The target is the transcriptional repressor NrdR.

Target sequence: MHCPFCRHPDSRVIDSRETDEGQAIRRRRSCPECGRRFTTVETAVLAVVKRSGVTEPFSREKVISGVRRACQGRQVDDDALNLLAQQVEDSVRAAGSPEIPSHDVGLAILGPLRELDEVAYLRFASVYRSFSSADDFAREIEALRAHRNLSAHS

Starting minibinder sequence: DPNWDKNAITDSKVADNIFLSALIKDRIFLFRKDNGDYDFIDTLELKEIKGDGLSLTAKKLSDGSALLAASDKDATVYVILDKDGKMTEVEVKQ

The two are predicted to dock like this:
């Protein structure tokens, strides 16, 4: 671990403790060159893998931004968007994988968005599934009907 | 993303009906909401729309009908939607 002060390529761990109910390790480090001490935190990162193979950390802000564009002209407030982003994060983390395809993030958005506003759902789905025809749109209309029918029969 | 700026799906309330409209390529596809389901009503071909940069908005007129504004990057076309789901293209442009 490079020293953040003098960039010496090594540092000594002088203390380690688990925090956040075992989800993080906090380490106190000392630089042998400059003598300064600093703290590092090791956490499990939820990474999103894009189609290109590039990874980035999961971001509630990116979820909100994408959904907000689908909600243009709709009566959807920021509290609803924040709740949706939390539901999406909870769903993605419950899958248990440290890495998730960006496609699966989009899938996790569809359900909560459908319940929030059906027009916004259709707009999002049209971009997410790259609609090119009326048949693609008709498939999404039928998917809305199928979800209702499952609820009504069960 | 350029595709995300296409808000080519909207709804309108005309009398007691809720209509869902989608502009796909050069056509408006019209559905009516009935007991939570969307039933297909009709399509309207818009000869001036080429399918790039699509947008669809709706505004309520004083007689209760809906005015649909369908556009791409080059043209805008106006369509009146009545309570029965009839779409009529209008020649007047703003």

All structures and binding outcomes here are computational predictions, and none has been measured.

What happens with Tyr38Ile in the binder's fourth strand? The tyrosine hydrogen-bonds to target Glu118, rests against Ile141 and Leu144, and makes a backbone hydrogen bond with Arg145. The candidate is a far poorer predicted binder than the starting design and has no reliable pose. Isoleucine probably lacks both the reach and the polar tip that this site uses.

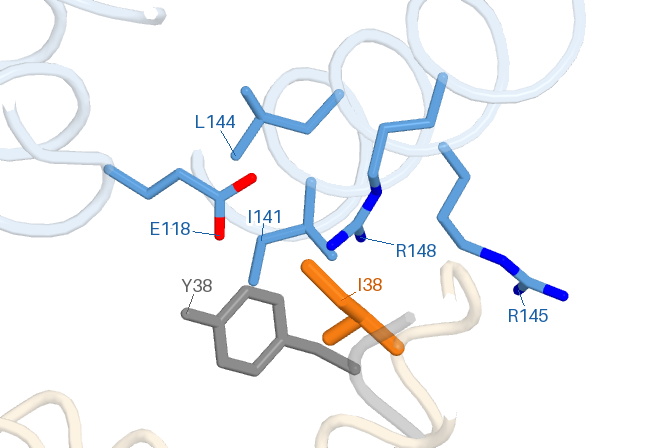
Tyr38Ile, with the old side chain gray, the new one orange, and target Glu118, Ile141, Leu144, Arg145 and Arg148 blue. These views use one predicted model apiece and draw its polar contacts as dashes; the description keeps to bonds found in a majority of the models.

The binder's loop residue Asn35 makes a backbone hydrogen bond with target Arg148, so how does Asn35Glu fare? It scores below the starting design, and its placement is uncertain. An acid near an arginine may look attractive, but a backbone contact need not leave the side chain positioned for a salt bridge.

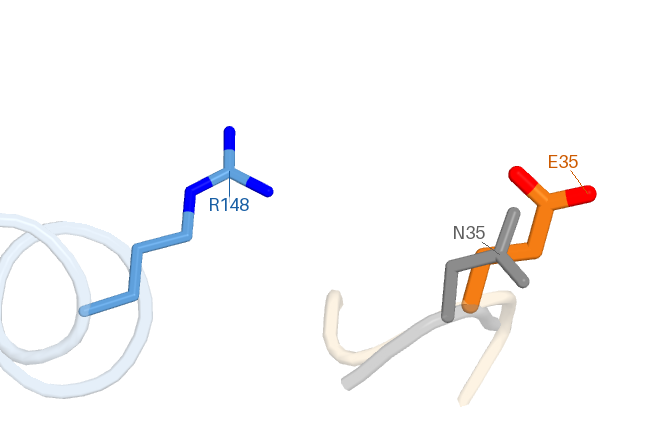
Asn35Glu beside target Arg148.

What does Ile9Val do in the binder's first strand? Ile9 nestles against target Leu122, Arg123 and Phe137, with a backbone hydrogen bond to Arg123. Predicted binding is much weaker, and no dependable pose emerges. Valine is only one carbon smaller, which suggests a closely fitted site.

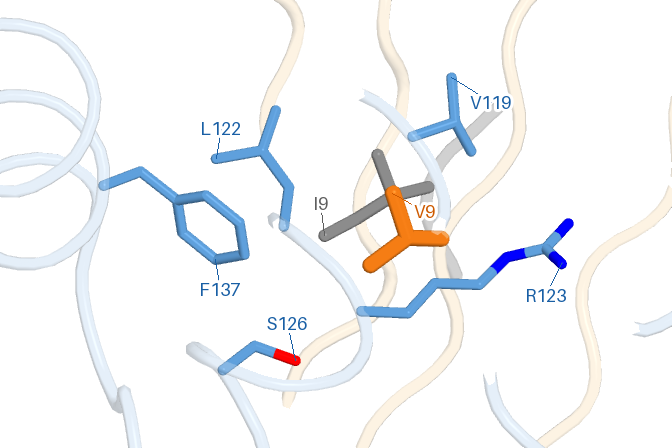
Ile9Val among target Leu122, Arg123 and Phe137.

On the same strand, Asp11 forms a salt bridge with target Arg74 and touches Val119. How does Asp11Ala compare? It is computed to be strongly unfavorable, leaving no trustworthy model of the complex. Alanine cannot pair with arginine, so the lost charge is the likely cause.

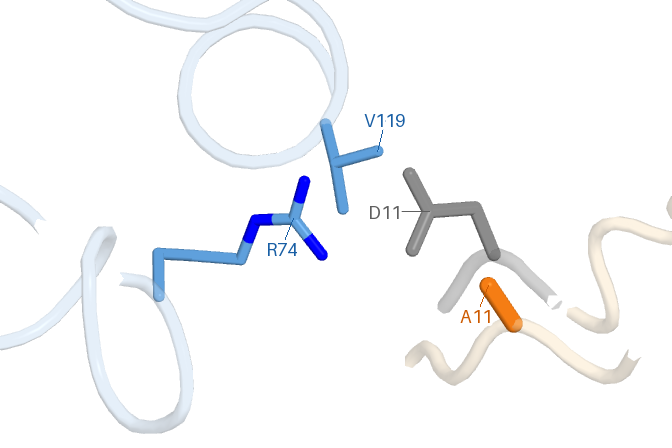
Asp11Ala near target Arg74 and Val119.

What about Ile9Asp, which puts an acid where the binder's isoleucine meets target Leu122, Arg123 and Phe137? This candidate scores far below the starting design and cannot be placed with confidence. Burying a charge against leucine and phenylalanine probably costs more than the nearby arginine can repay.

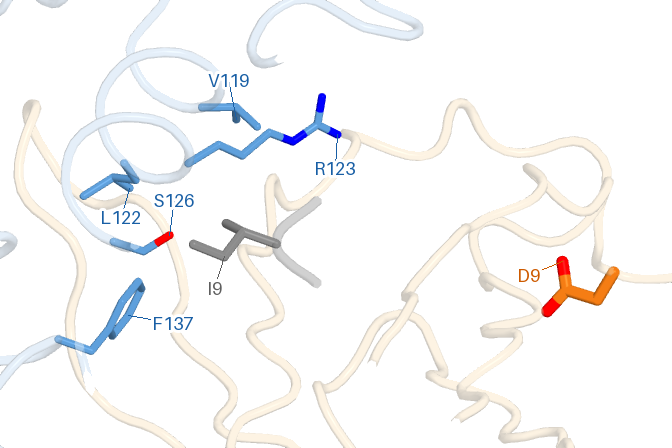
Ile9Asp laid onto the earlier design's pose, with target Leu122, Arg123 and Phe137.

Asp39, in the binder's fourth strand, only grazes target Arg145. What follows from Asp39Asn? The mutation is predicted to improve binding, and this candidate becomes the running best. Asparagine also just brushes Arg145, so the contacts do not explain the gain.

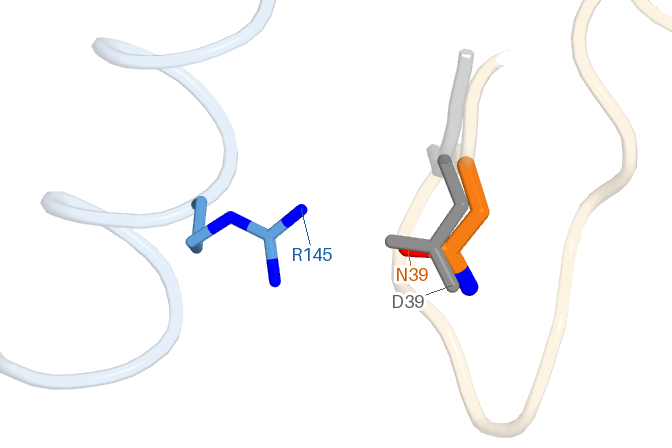
Asp39Asn beside target Arg145.

With Asn39 carried forward, how does Ile24Glu perform? Here the second-strand isoleucine lies against target Ser133 and Phe137. The candidate is a much poorer predicted binder than the running best, with no credible pose. Glutamate would presumably have to shed water beside the aromatic ring without gaining a charged partner.

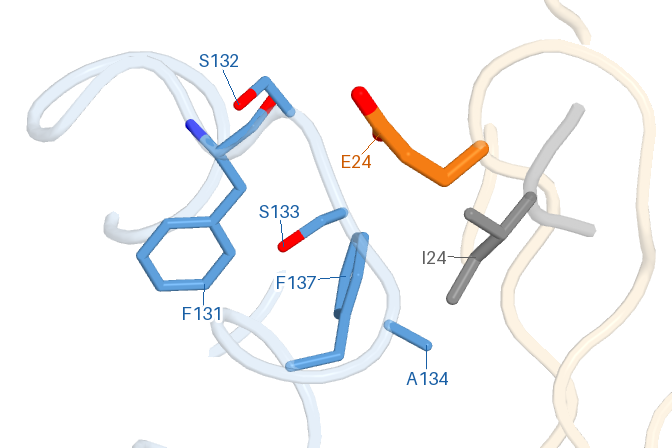
Ile24Glu near target Ser133, Ala134 and Phe137.

In the running best, Tyr38 touches target Ile141 and keeps its backbone bond with Arg145. Where does Tyr38Asn rank? It scores below the running best. Asn38 hydrogen-bonds to Glu118 and still touches Ile141, but the backbone bond is gone. Elsewhere, binder Asp5 gains a salt bridge with target Arg69, and binder Asn7 a hydrogen bond to target Ser126. These apparently cannot make up for the missing ring and backbone bond.

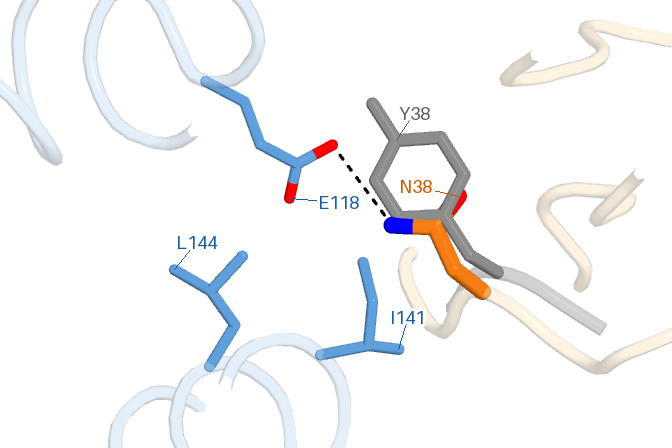
Tyr38Asn with target Glu118, Ile141 and Leu144.

Phe29, in the binder's third strand, sits against target Ala134. What does the added hydroxyl of Phe29Tyr do? Predicted binding is much stronger, and Tyr29 joins Asn39 in the running best. Tyrosine meets the same Ala134 with no new hydrogen bond to the target. Its hydroxyl may suit a partly exposed position, but the contacts leave so large a gain unexplained.

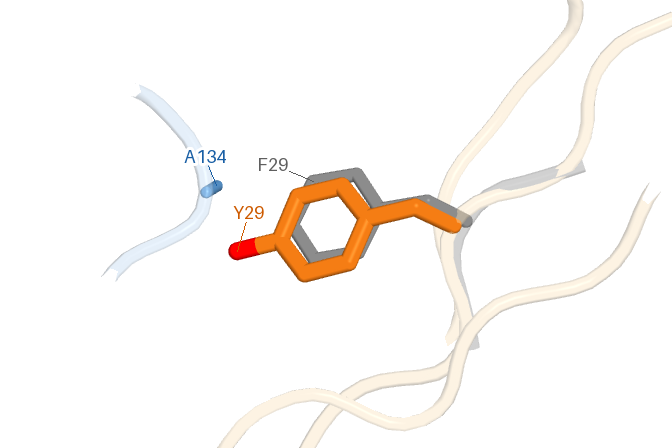
Phe29Tyr beside target Ala134.

How does Ile9Glu behave, bringing a longer acid to the binder position that contacts target Leu122, Arg123 and Phe137? It is predicted to impair binding severely, and no pose is convincing. As with aspartate, the likely trouble is a charge in a largely nonpolar site.

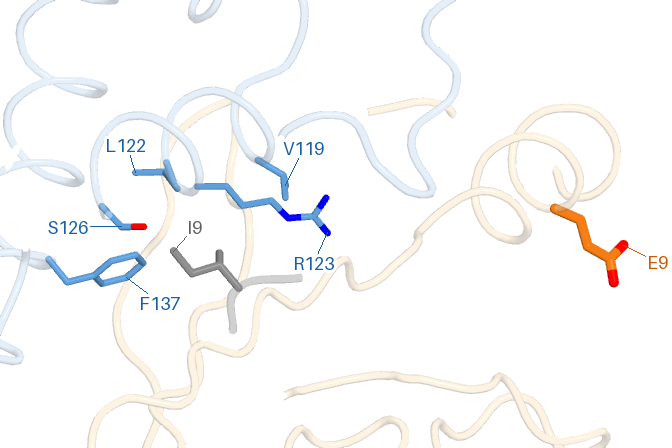
Ile9Glu laid onto the earlier design's pose, with target Leu122, Arg123 and Phe137.

And Tyr38Thr? The binder's tyrosine currently bonds to target Glu118, lies on Ile141 and Leu144, and has its backbone bond with Arg145. The candidate scores far below the running best and has no settled placement. Threonine and isoleucine, both branched near the backbone, fare especially badly here, perhaps because neither can cover the nonpolar surface while reaching Glu118.

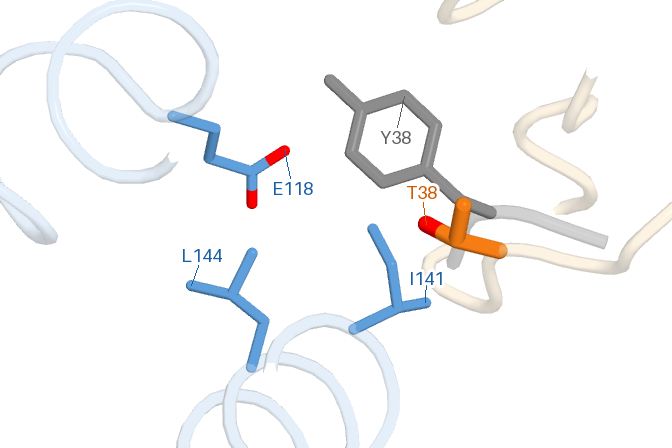
Tyr38Thr with target Glu118, Ile141 and Leu144.

What does Ile9Val do now that the binder carries Tyr29 and Asn39? Ile9 still contacts target Leu122, Arg123 and Phe137. The mutation is again computed to be highly unfavorable, this time with a pose to inspect. Valine keeps the backbone bond to Arg123 and touches Phe137, but its packing against Leu122 and Arg123 disappears, and binder Tyr38 loses target Leu144. The shorter side chain seems to underfill the site.

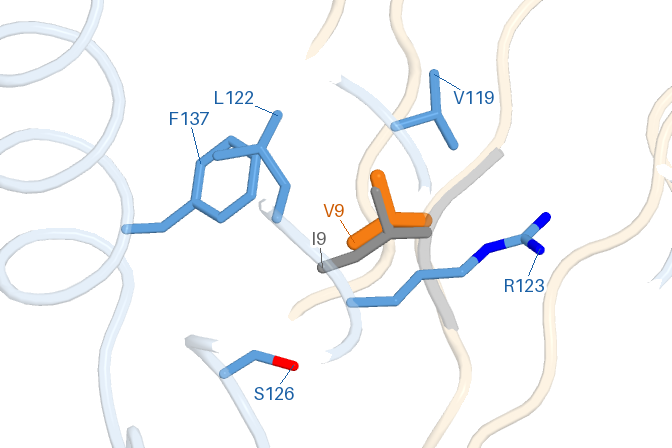
Ile9Val with target Val119, Leu122, Arg123, Ser126 and Phe137.

Asn3, in the binder's first helix, makes only glancing contact with target Val127. What is the effect of Asn3Met? Predicted binding is essentially unchanged, so Asn3 stays. Methionine finds no lasting contact with the target, suggesting that this position contributes little.

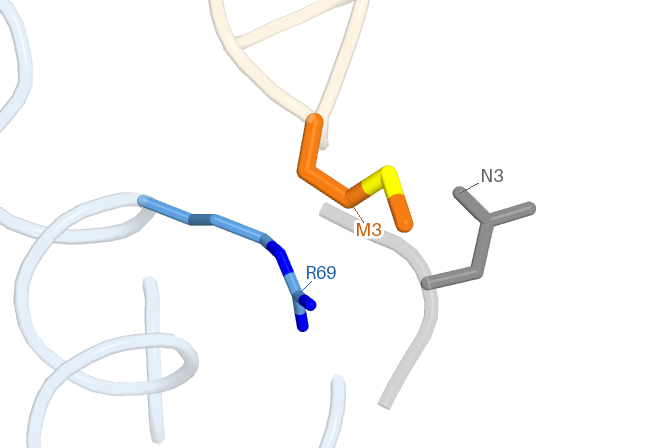
Asn3Met near target Arg69, with the old binder laid onto the new pose.

How does Ile24Leu fare, moving the branch point of a binder side chain that touches target Ser133, Ala134 and Phe137? It scores about level with the running best and is not kept. Leucine retains only Ala134. Meanwhile binder Asp1 and Asn3 settle against target Val127, Asn3 hydrogen-bonds to target Ser130, and binder Trp4 loses target Phe124. These shifts may cancel, and leucine preserves the nonpolar character that glutamate removes.

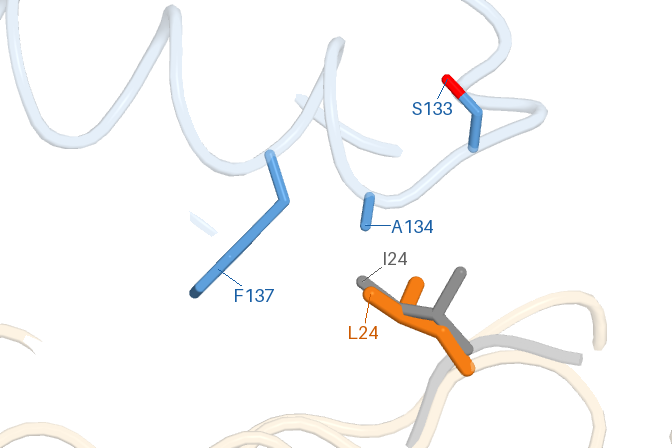
Ile24Leu with target Ser133, Ala134 and Phe137.

The binder's loop residue Asn7 now leans on target Arg123 and hydrogen-bonds to it. What comes of Asn7Ile? The candidate is a better predicted binder and becomes the running best. Ile7 lies against target Phe131, while binder Asp5 gains a salt bridge with target Arg69. Nonpolar contact with the ring, perhaps helped by that charge pair, seems to outweigh the lost hydrogen bond.

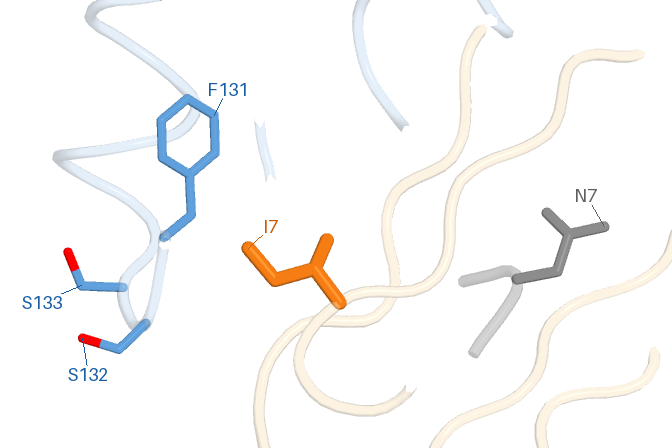
Asn7Ile near target Phe131, Ser132 and Ser133, with the old binder laid onto the new pose.

What if Ile9Phe places an aromatic ring where the binder's isoleucine meets target Leu122, Arg123 and Phe137? Predicted binding is far weaker. Phenylalanine touches all of these and Ser126 too, but the backbone bond to Arg123 is lost. Binder Leu20 also leaves target Phe137, and binder Asn35 loses its backbone bond with target Arg148. The bulkier ring probably pushes the surrounding surfaces out of alignment.

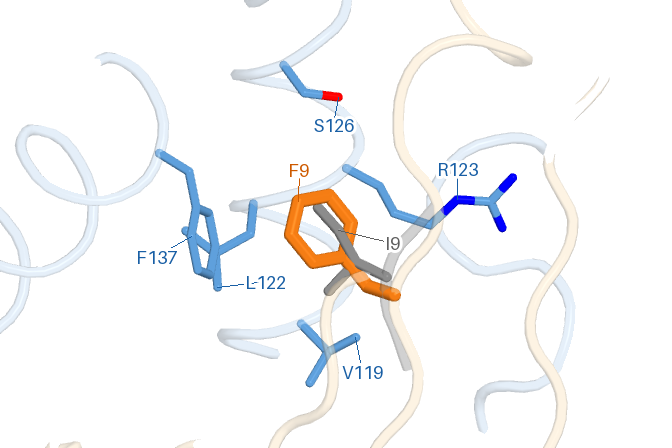
Ile9Phe among target Leu122, Arg123, Ser126 and Phe137.

Trp4, in the binder's first helix, covers target Arg69, Ala70, Arg123 and Val127. How does Trp4Phe compare? It is computed to be roughly neutral, and the running best keeps tryptophan. Phenylalanine gives up Arg123 but holds the other contacts, so a smaller aromatic ring appears sufficient.

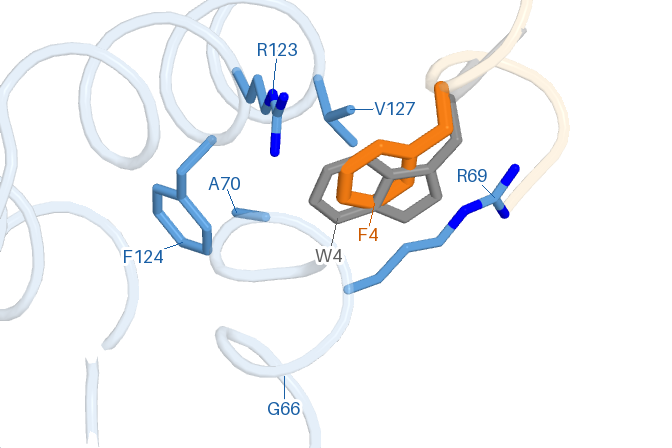
Trp4Phe with target Arg69, Ala70, Arg123 and Val127.

The best design overall carries Asn7Ile/Phe29Tyr/Asp39Asn. It is a far better predicted binder than the starting design, and its interface is modelled with confidence.

Final sequence: DPNWDKIAITDSKVADNIFLSALIKDRIYLFRKDNGDYNFIDTLELKEIKGDGLSLTAKKLSDGSALLAASDKDATVYVILDKDGKMTEVEVKQ

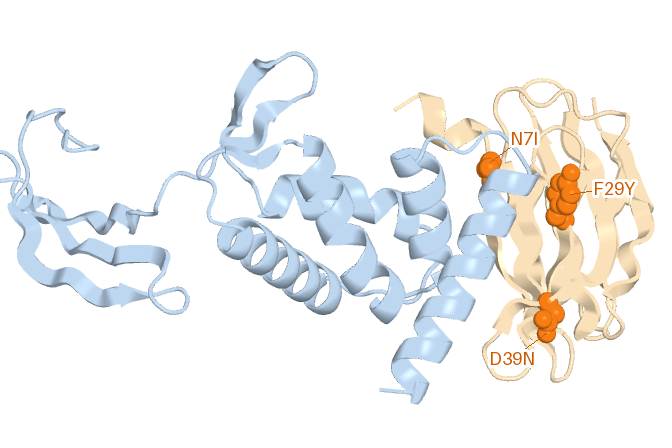
The whole final complex, with the target pale blue, the binder pale orange, and the Asn7Ile/Phe29Tyr/Asp39Asn side chains as orange spheres.

What, then, does NrdR want from a binder? The predictions favor closely fitted nonpolar side chains around target Leu122 and Phe137. Binder Ile9 is central, with Leu20, Ala22, Ile24 and Phe31 sharing that surface. Valine, phenylalanine and both acids are strongly disfavored at position 9, whereas position 24 accepts leucine but not glutamate. At binder position 38, tyrosine spans target Glu118, Ile141 and Leu144, and every smaller replacement tried scores below it.

Around this core, the predictions favor keeping binder Asp11 opposite target Arg74. The final model also pairs binder Asp5 with target Arg69, binder Lys33 with target Glu118, and binder Asp37 with target Arg145 and Arg148, though no mutation tests those residues. A nearby arginine is not reason enough for an acid, since asparagine is preferred to glutamate at binder position 35 and to aspartate at 39. Finally, the predictions favor binder Tyr29 over target Ala134 and binder Ile7 against target Phe131, while either tryptophan or phenylalanine serves at binder position 4.